The target is the UPF0125 protein DZC52_14130 from Pseudomonadota.

Target sequence: MAAERIAIEVAAALPGRQVVVPLEVPRGTTLAQAVVLADLPAKLPGLEVDENRLGVFGTRRRPDEAVAEGDRVEVYRPLTADPKEVRRQLAELARARKGKG

Starting minibinder sequence: MSEKEKRLIEIFKEAEKSKEKLARLLKAAAKVFSKSEDIILGQDALQLYELVVEADDDEIEEIVEAIVEFLGVMSEEELEQLLEVVEKAQ

In silico complex, binder last:
């Protein structure tokens, strides 16, 4: 029964920065557990992790759902209820993308 | 502004009349970009989707303006990918 580990990734982003952490976890590991194992605050300072804002490949998922082989668990930024704040975040992204040129 | 960007703006502004349609288009965007090496566009699309789902009617116009800005950060290749899935989801 030794080979019950699966390969996944845990991904998060802030404006202009991102991290993708490859992990091997036991089969049955939940999304919330995978996020803890990735140690995202150490890798992406300033990130706030809300276990109720997790998903896989663009689809929100419950934190207690088990991950599957090949999943990319995504930690989403806190939802702001203010569209003007979202517009400011997008302007920051635009500057980050153009600043490389 | 590119032709693809102009076309996408038209599609999203027309969808402003229906939160359901706008949400459907944004969900398609989140999914197509979630598989990218650059994960930021997919997360931004999902954030916009969630804003639409929870929006009051008077917030929808500001959200559509945010979508226009979101389209403006994209490369031509990204616009092409998005247009393909958005046209199917209309």
């Amino acid at each position: 029964m030794a080979a019950e580990r699966i390969a996944i990734e845990v991904a998060a982003a802030l404006p202009g920065r991102q991290v993708v952490v490859p992990l091997e976890v036991p089969r049955g590991t939940t999304l919330a557990q995978a996020v803890v194992l990735a140690d995202l605050p150490a890798k992406l300072p300033g990130l706030e992790v809300d276990e109720n804002r997790l998903g896989v490949f663009g689809t929100r998922r419950r934190p207690d759902e088990a991950v599957a082989e090949g999943d990319r668990v995504e930690v989403y930024r806190p939802l702001t209820a203010d569209p003007k704040e979202v517009r400011r975040q997008l302007a920051e992204l635009a500057r980050a993308r153009k600043g490389k040129g | 502004m590119s032709e693809k960007e102009k076309r996408l703006i038209e599609i999203f502004k027309e969808a402003e009349k229906s939160k359901e349609k706008l949400a459907r288009l944004l969900k398609a965007a989140a999914k197509v970009f979630s598989k990218s090496e650059d994960i930021i566009l997919g997360q931004d699309a999902l954030q916009l989707y969630e804003l639409v789902v929870e929006a009051d009617d008077d917030e929808i116009e500001e959200i559509v303006e945010a979508i226009v800005e979101f389209l403006g950060v994209m490369s031509e290749e990204e616009l092409e990918q998005l247009l393909e899935v958005v046209e199917k989801a209309q």

Every structure and every effect on binding described here is a computational prediction rather than a measurement.

Step 1. What does E62D, in helix 4 of the binder, do to the starting design?

Result: The edit is predicted to be tolerated, and the starting design remains the current lead. E62 lies against target P83, K84 and R87, forming a salt bridge with R87. The shorter aspartate keeps only the P83 contact, which suggests that this salt bridge is dispensable.

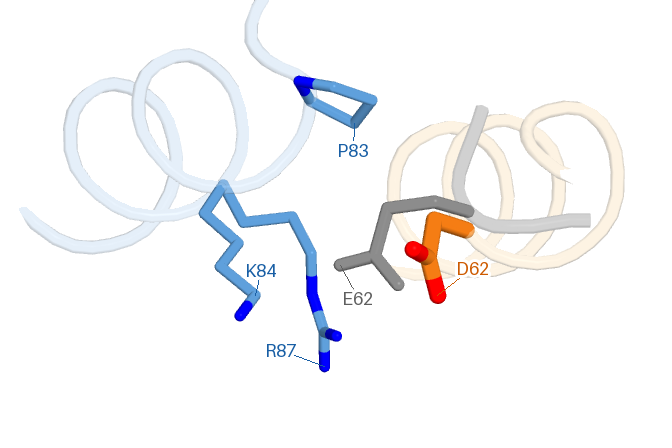
E62D beside target P83, K84 and R87, with the old side chain gray, the new one orange and target residues blue. These views use one predicted model apiece and draw its polar contacts as dashes; the text counts only contacts that most of the models share.

Step 2. How does I39S, in helix 3, fare?

Result: It underperforms in silico and is dropped. I39 nestles against target A11, A12, A13 and Q18, with a backbone hydrogen bond to Q18. The variant cannot be placed reliably on the target, but serine is probably too small and polar to cover this largely nonpolar patch.

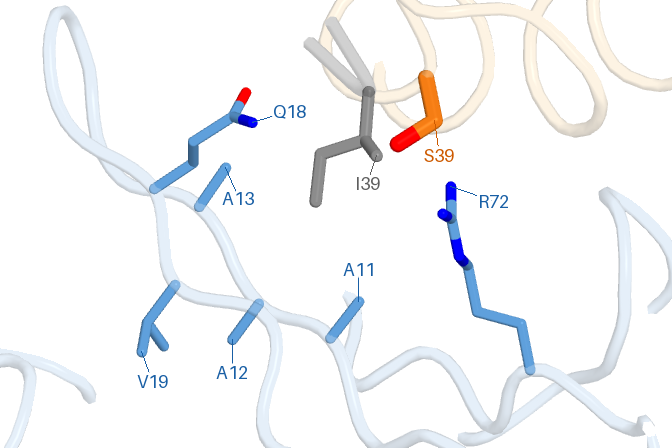
I39S laid onto the earlier design's pose, near target A11, A12, A13 and Q18.

Step 3. What follows from I40D, one position along?

Result: Predicted binding is about the same, so the lead stands. A hydrophobic contact with target L93 gives way to a salt bridge with target R77, and binder F70 shifts from target L90 to L93. The gains may offset the losses.

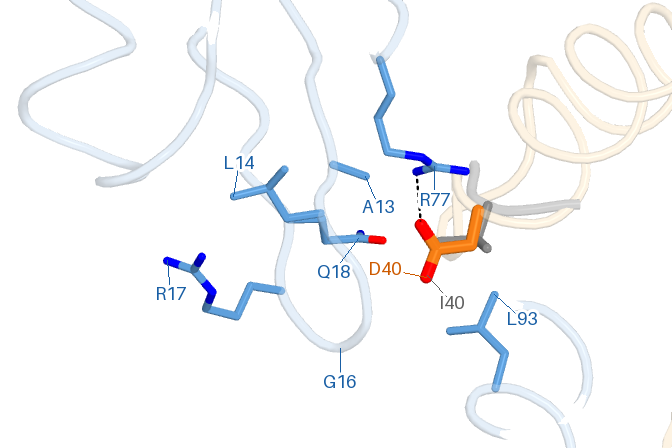
I40D with surrounding target residues, including R77 and L93.

Step 4. How does S34N + E65D, in helices 2 and 4, compare with the current lead?

Result: The pair performs similarly in silico and is not kept. N34 still touches target F57, trading serine's hydrogen bond to that residue's backbone for contact with target E74 and a backbone hydrogen bond to target R72. D65 hardly reaches target R87, and the salt bridges from binder positions 62 and 65 both disappear, apparently at little net cost.

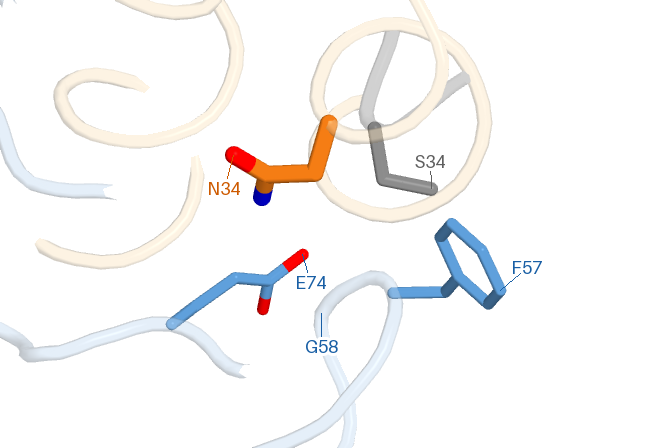
S34N near target F57, G58 and E74.

Step 5. What is the effect of K31E + I63V, also in helices 2 and 4?

Result: Affinity is expected to change little, and the lead stays. Position 31 only grazes target F57 and T59 with either charge, so it probably lies too far out to matter. V63 preserves the contact that isoleucine makes with target P83.

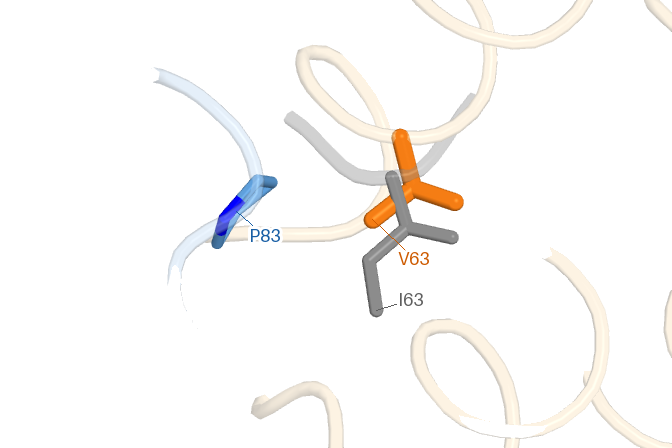
I63V beside target P83.

Step 6. Does A30V, in helix 2, alter predicted binding?

Result: It is predicted to be tolerated, without displacing the lead. Alanine and valine alike merely brush target G58, so the added bulk seems to find little surface to cover.

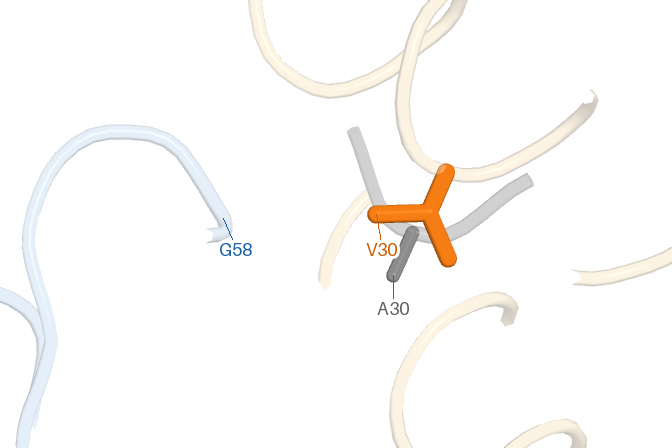
A30V beside target G58.

Step 7. What happens with L41M + Q43M, both in helix 3?

Result: The pair is predicted to weaken binding and is discarded. In the lead, L41 rests against target R97, while Q43 touches target Y76 and hydrogen-bonds to the backbone of target V75. Methionine cannot donate such a bond, but the variant has no dependable modelled placement, and this step cannot separate the two edits.

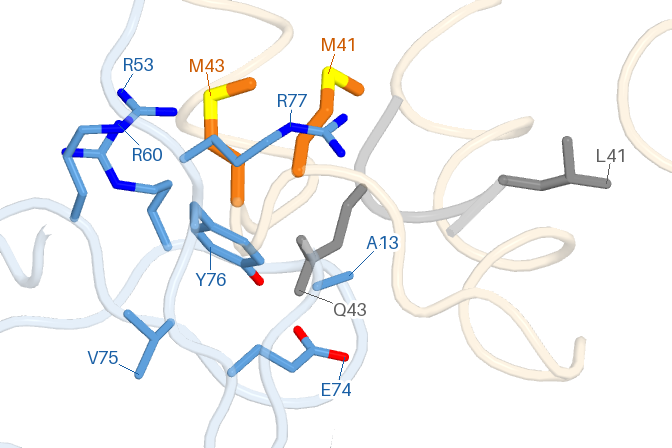
L41M + Q43M laid onto the earlier design's pose, near target E74, V75 and Y76.

Step 8. How does the design respond to E50K, in helix 3?

Result: The edit is expected to reduce affinity, so E50 stays. The glutamate forms salt bridges with target R53 and R60 and touches target L79. The variant's binding position is uncertain, but a lysine facing these arginines would plausibly turn attraction into repulsion.

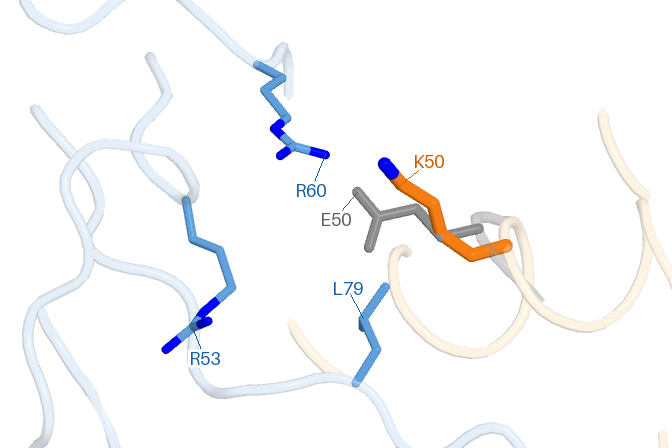
E50K with target R53, R60 and L79.

Step 9. What comes of I63K + E78Y, in helices 4 and 5?

Result: The variant is about level with the lead in silico and is set aside. I63 touches target P83 and E78 forms a salt bridge with target R97, whereas neither replacement holds a consistent contact. Both interactions therefore look optional.

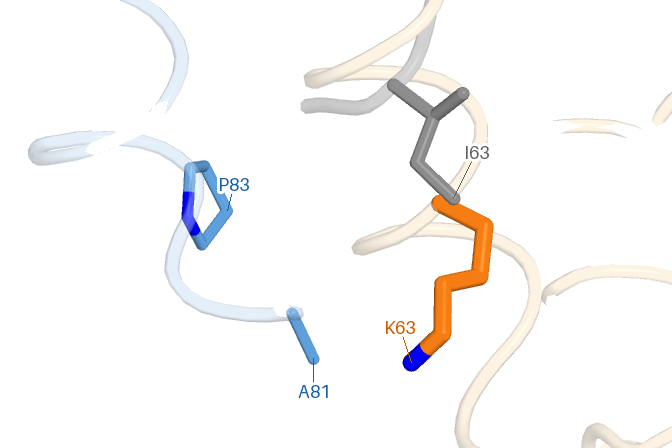
I63K near target A81 and P83.

Step 10. What does K35R do in the loop between helices 2 and 3?

Result: It is predicted to strengthen binding, and the variant becomes the current lead. K35 has no lasting partner, but R35 lies against target F57, perhaps because its flat guanidinium group suits an aromatic ring. Binder I40 also gains contacts with target A13, L14 and P15, while some others lapse, including the backbone hydrogen bond from binder S36 to target R72.

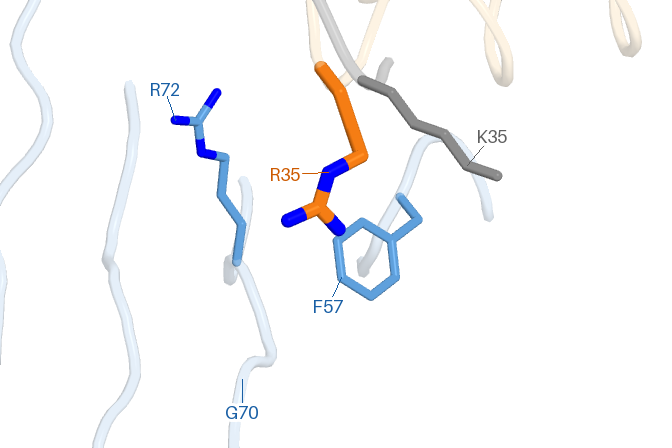
K35R with target F57, G70 and R72.

Step 11. How does D38E + E69D, in that loop and helix 4, fare?

Result: Both edits together are predicted to be tolerated, leaving the lead unchanged. The longer E38 retains the salt bridge to target R97. The shorter D69 loses its bridge to target R87, another sign that individual ion pairs with this arginine count for little.

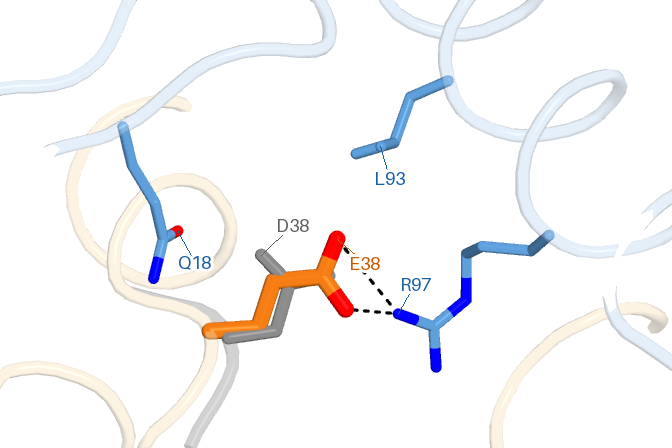
D38E near target Q18, L93 and R97.

Step 12. What is the effect of L48R + E62R, in helices 3 and 4?

Result: This combination is predicted to be damaging and is dropped. In the lead, L48 meets target L90, and E62 touches target K84 and pairs with target R87. No trustworthy pose emerges for the variant. Simply losing the E62 bridge is tolerated in step 1, so likelier causes are added positive charge near this basic target helix, loss of the leucine's nonpolar contact, or both.

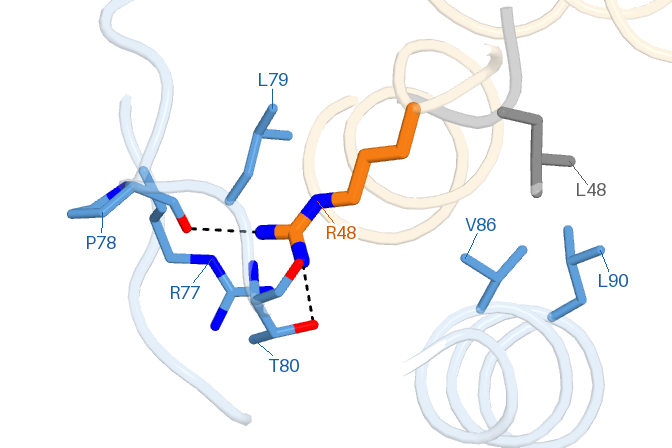
L48R near target R77, V86 and L90.

Step 13. How does S34G + Q43M, in helices 2 and 3, compare with the current lead?

Result: Computed binding holds roughly steady, and neither edit is kept. G34 exchanges contact with target F57 for a backbone hydrogen bond to target R72. M43 gives up the hydrogen bond to target V75 but spreads across target A12, E74 and Y76, which may compensate. Since Q43M is acceptable here, the setback in step 7 may involve L41M, although the backgrounds differ.

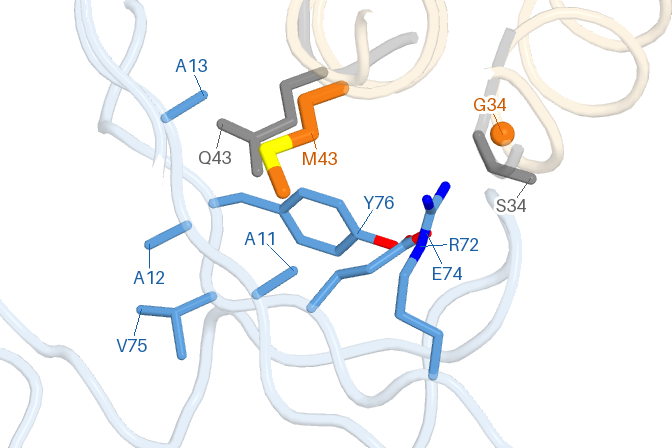
S34G + Q43M with target A12, R72, E74, V75 and Y76.

Step 14. What happens with Q43Y + E65Q, in helices 3 and 4?

Result: The pair outperforms the lead in silico, and both edits are carried forward. Y43 loses glutamine's hydrogen bond to target V75 but covers target A11, A12, E74 and Y76, taking over the alanine contacts from binder I39. A broad, rigid ring may fill this site more fully than glutamine or methionine. Q65 stays against target R87 without the salt bridge. This step alone cannot apportion the gain.

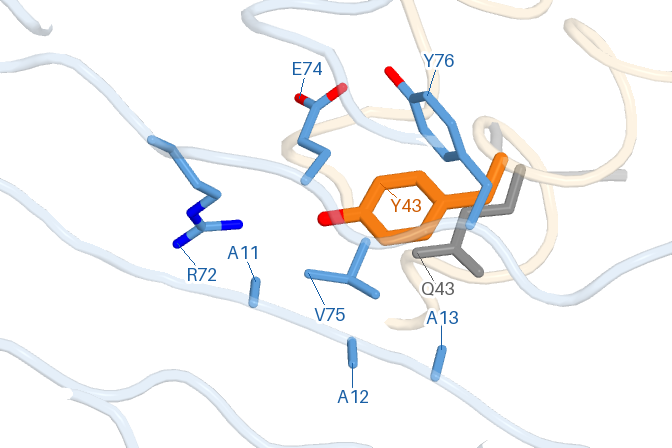
Q43Y among target A11, A12, E74, V75 and Y76.

Step 15. What follows from G42M + Q47M, both in helix 3?

Result: Together they are expected to enhance affinity, giving a new lead. G42 has no stable contact, whereas M42 reaches target G58 and E74. Q47 hydrogen-bonds to target R53 and the backbones of target R77 and L79, while M47 instead settles against target A81 and V86. Binder S34 and S36 gain backbone hydrogen bonds to target R72, and binder D38 loses its bridge to target R97. Extra buried surface may outweigh the lost polar contacts, though neither methionine is tested alone.

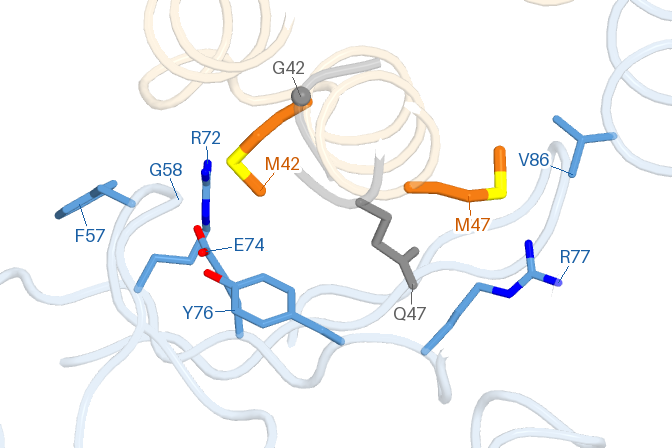
G42M + Q47M with target G58, E74, R77 and V86.

Step 16. Does Q65E, restoring the original residue in helix 4, alter predicted binding?

Result: The reversal is predicted to be neutral, and the lead keeps Q65. Either side chain rests against target R87. Charge here seems unimportant, which points to Q43Y as the likely source of the gain in step 14.

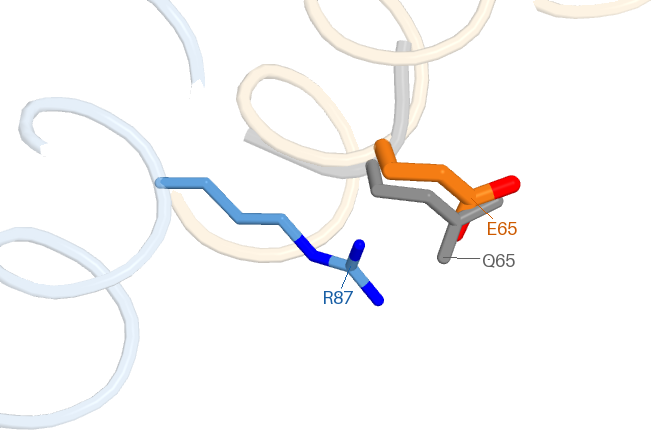
Q65E beside target R87.

Step 17. How does the design respond to F70W, in helix 4?

Result: The edit is predicted to boost binding and joins the lead. F70 only skims target L90, while W70 makes full contact with it. The larger ring probably closes a nonpolar gap, even though binder L48 loses touch with target L90 and binder M47 with target A81.

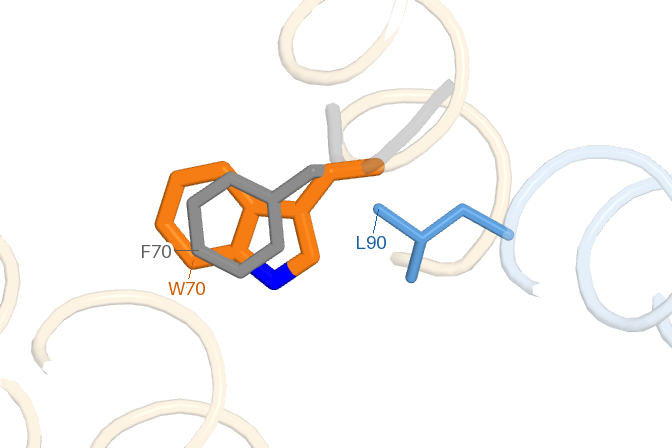
F70W beside target L90.

Step 18. What comes of L51M + I63M, in helices 3 and 4?

Result: The pair is predicted to diminish binding sharply and is rejected. M51 keeps leucine's contact with target V86 and adds target A81 and P83, while M63 touches P83 as isoleucine does. Elsewhere, binder I39 loses target A12 and binder I40 loses target G16. These modest shifts do not explain so large a drop, and neither edit can be singled out.

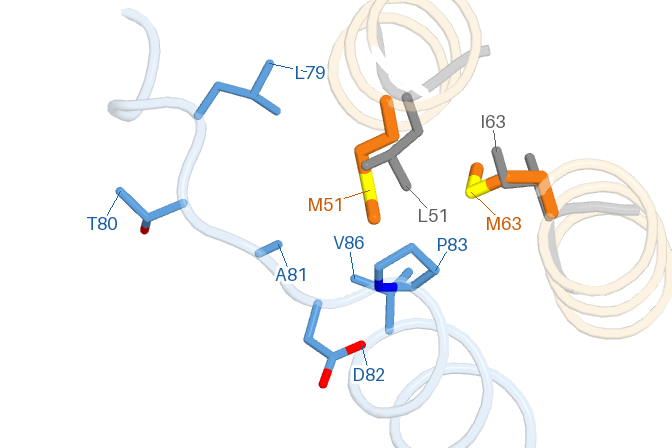
L51M + I63M near target A81, P83 and V86.

The best design overall is the lead from step 17, which carries K35R + G42M + Q43Y + Q47M + E65Q + F70W. It far outperforms the starting design in silico, and its interface is modelled with confidence.

Final sequence: MSEKEKRLIEIFKEAEKSKEKLARLLKAAAKVFSRSEDIILMYDALMLYELVVEADDDEIEEIVQAIVEWLGVMSEEELEQLLEVVEKAQ

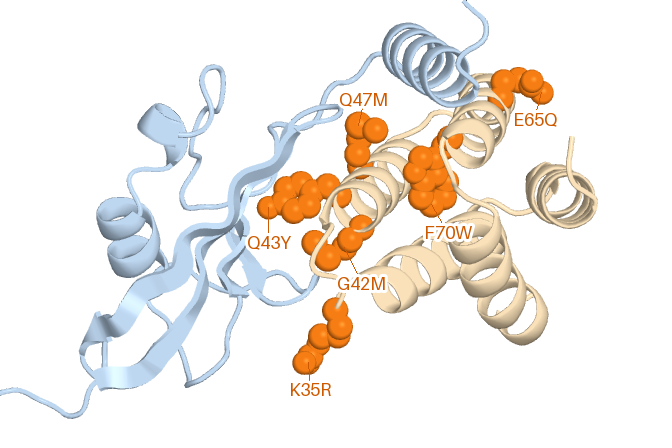
The whole final complex, with the target pale blue, the binder pale orange and side chains that differ from the start as orange spheres.

The predictions favor a binder whose helix 3 carries the interface, combining broad nonpolar contact with a well-placed negative charge. They favor a hydrophobic residue such as I39 against target A12, A13 and Q18, and an acid at position 50 facing target R53 and R60. Position 43 appears to suit tyrosine, which in the final model spans target A12, A13 and E74 to Y76 and hydrogen-bonds to the backbones of target A11 and V75. Methionines at 42 and 47 are favored as a pair, reaching target E74 and V86. On either side of this helix, the preferred residues are arginine at 35, against target F57, and a large aromatic at 70, against target L90.

Binder positions 30, 31, 34, 40 and 78 accept the substitutions tried, and individual salt bridges to target R87 seem expendable. The predictions argue against a small polar residue at 39, a positive charge at 50, and the combinations L41M + Q43M, L48R + E62R and especially L51M + I63M.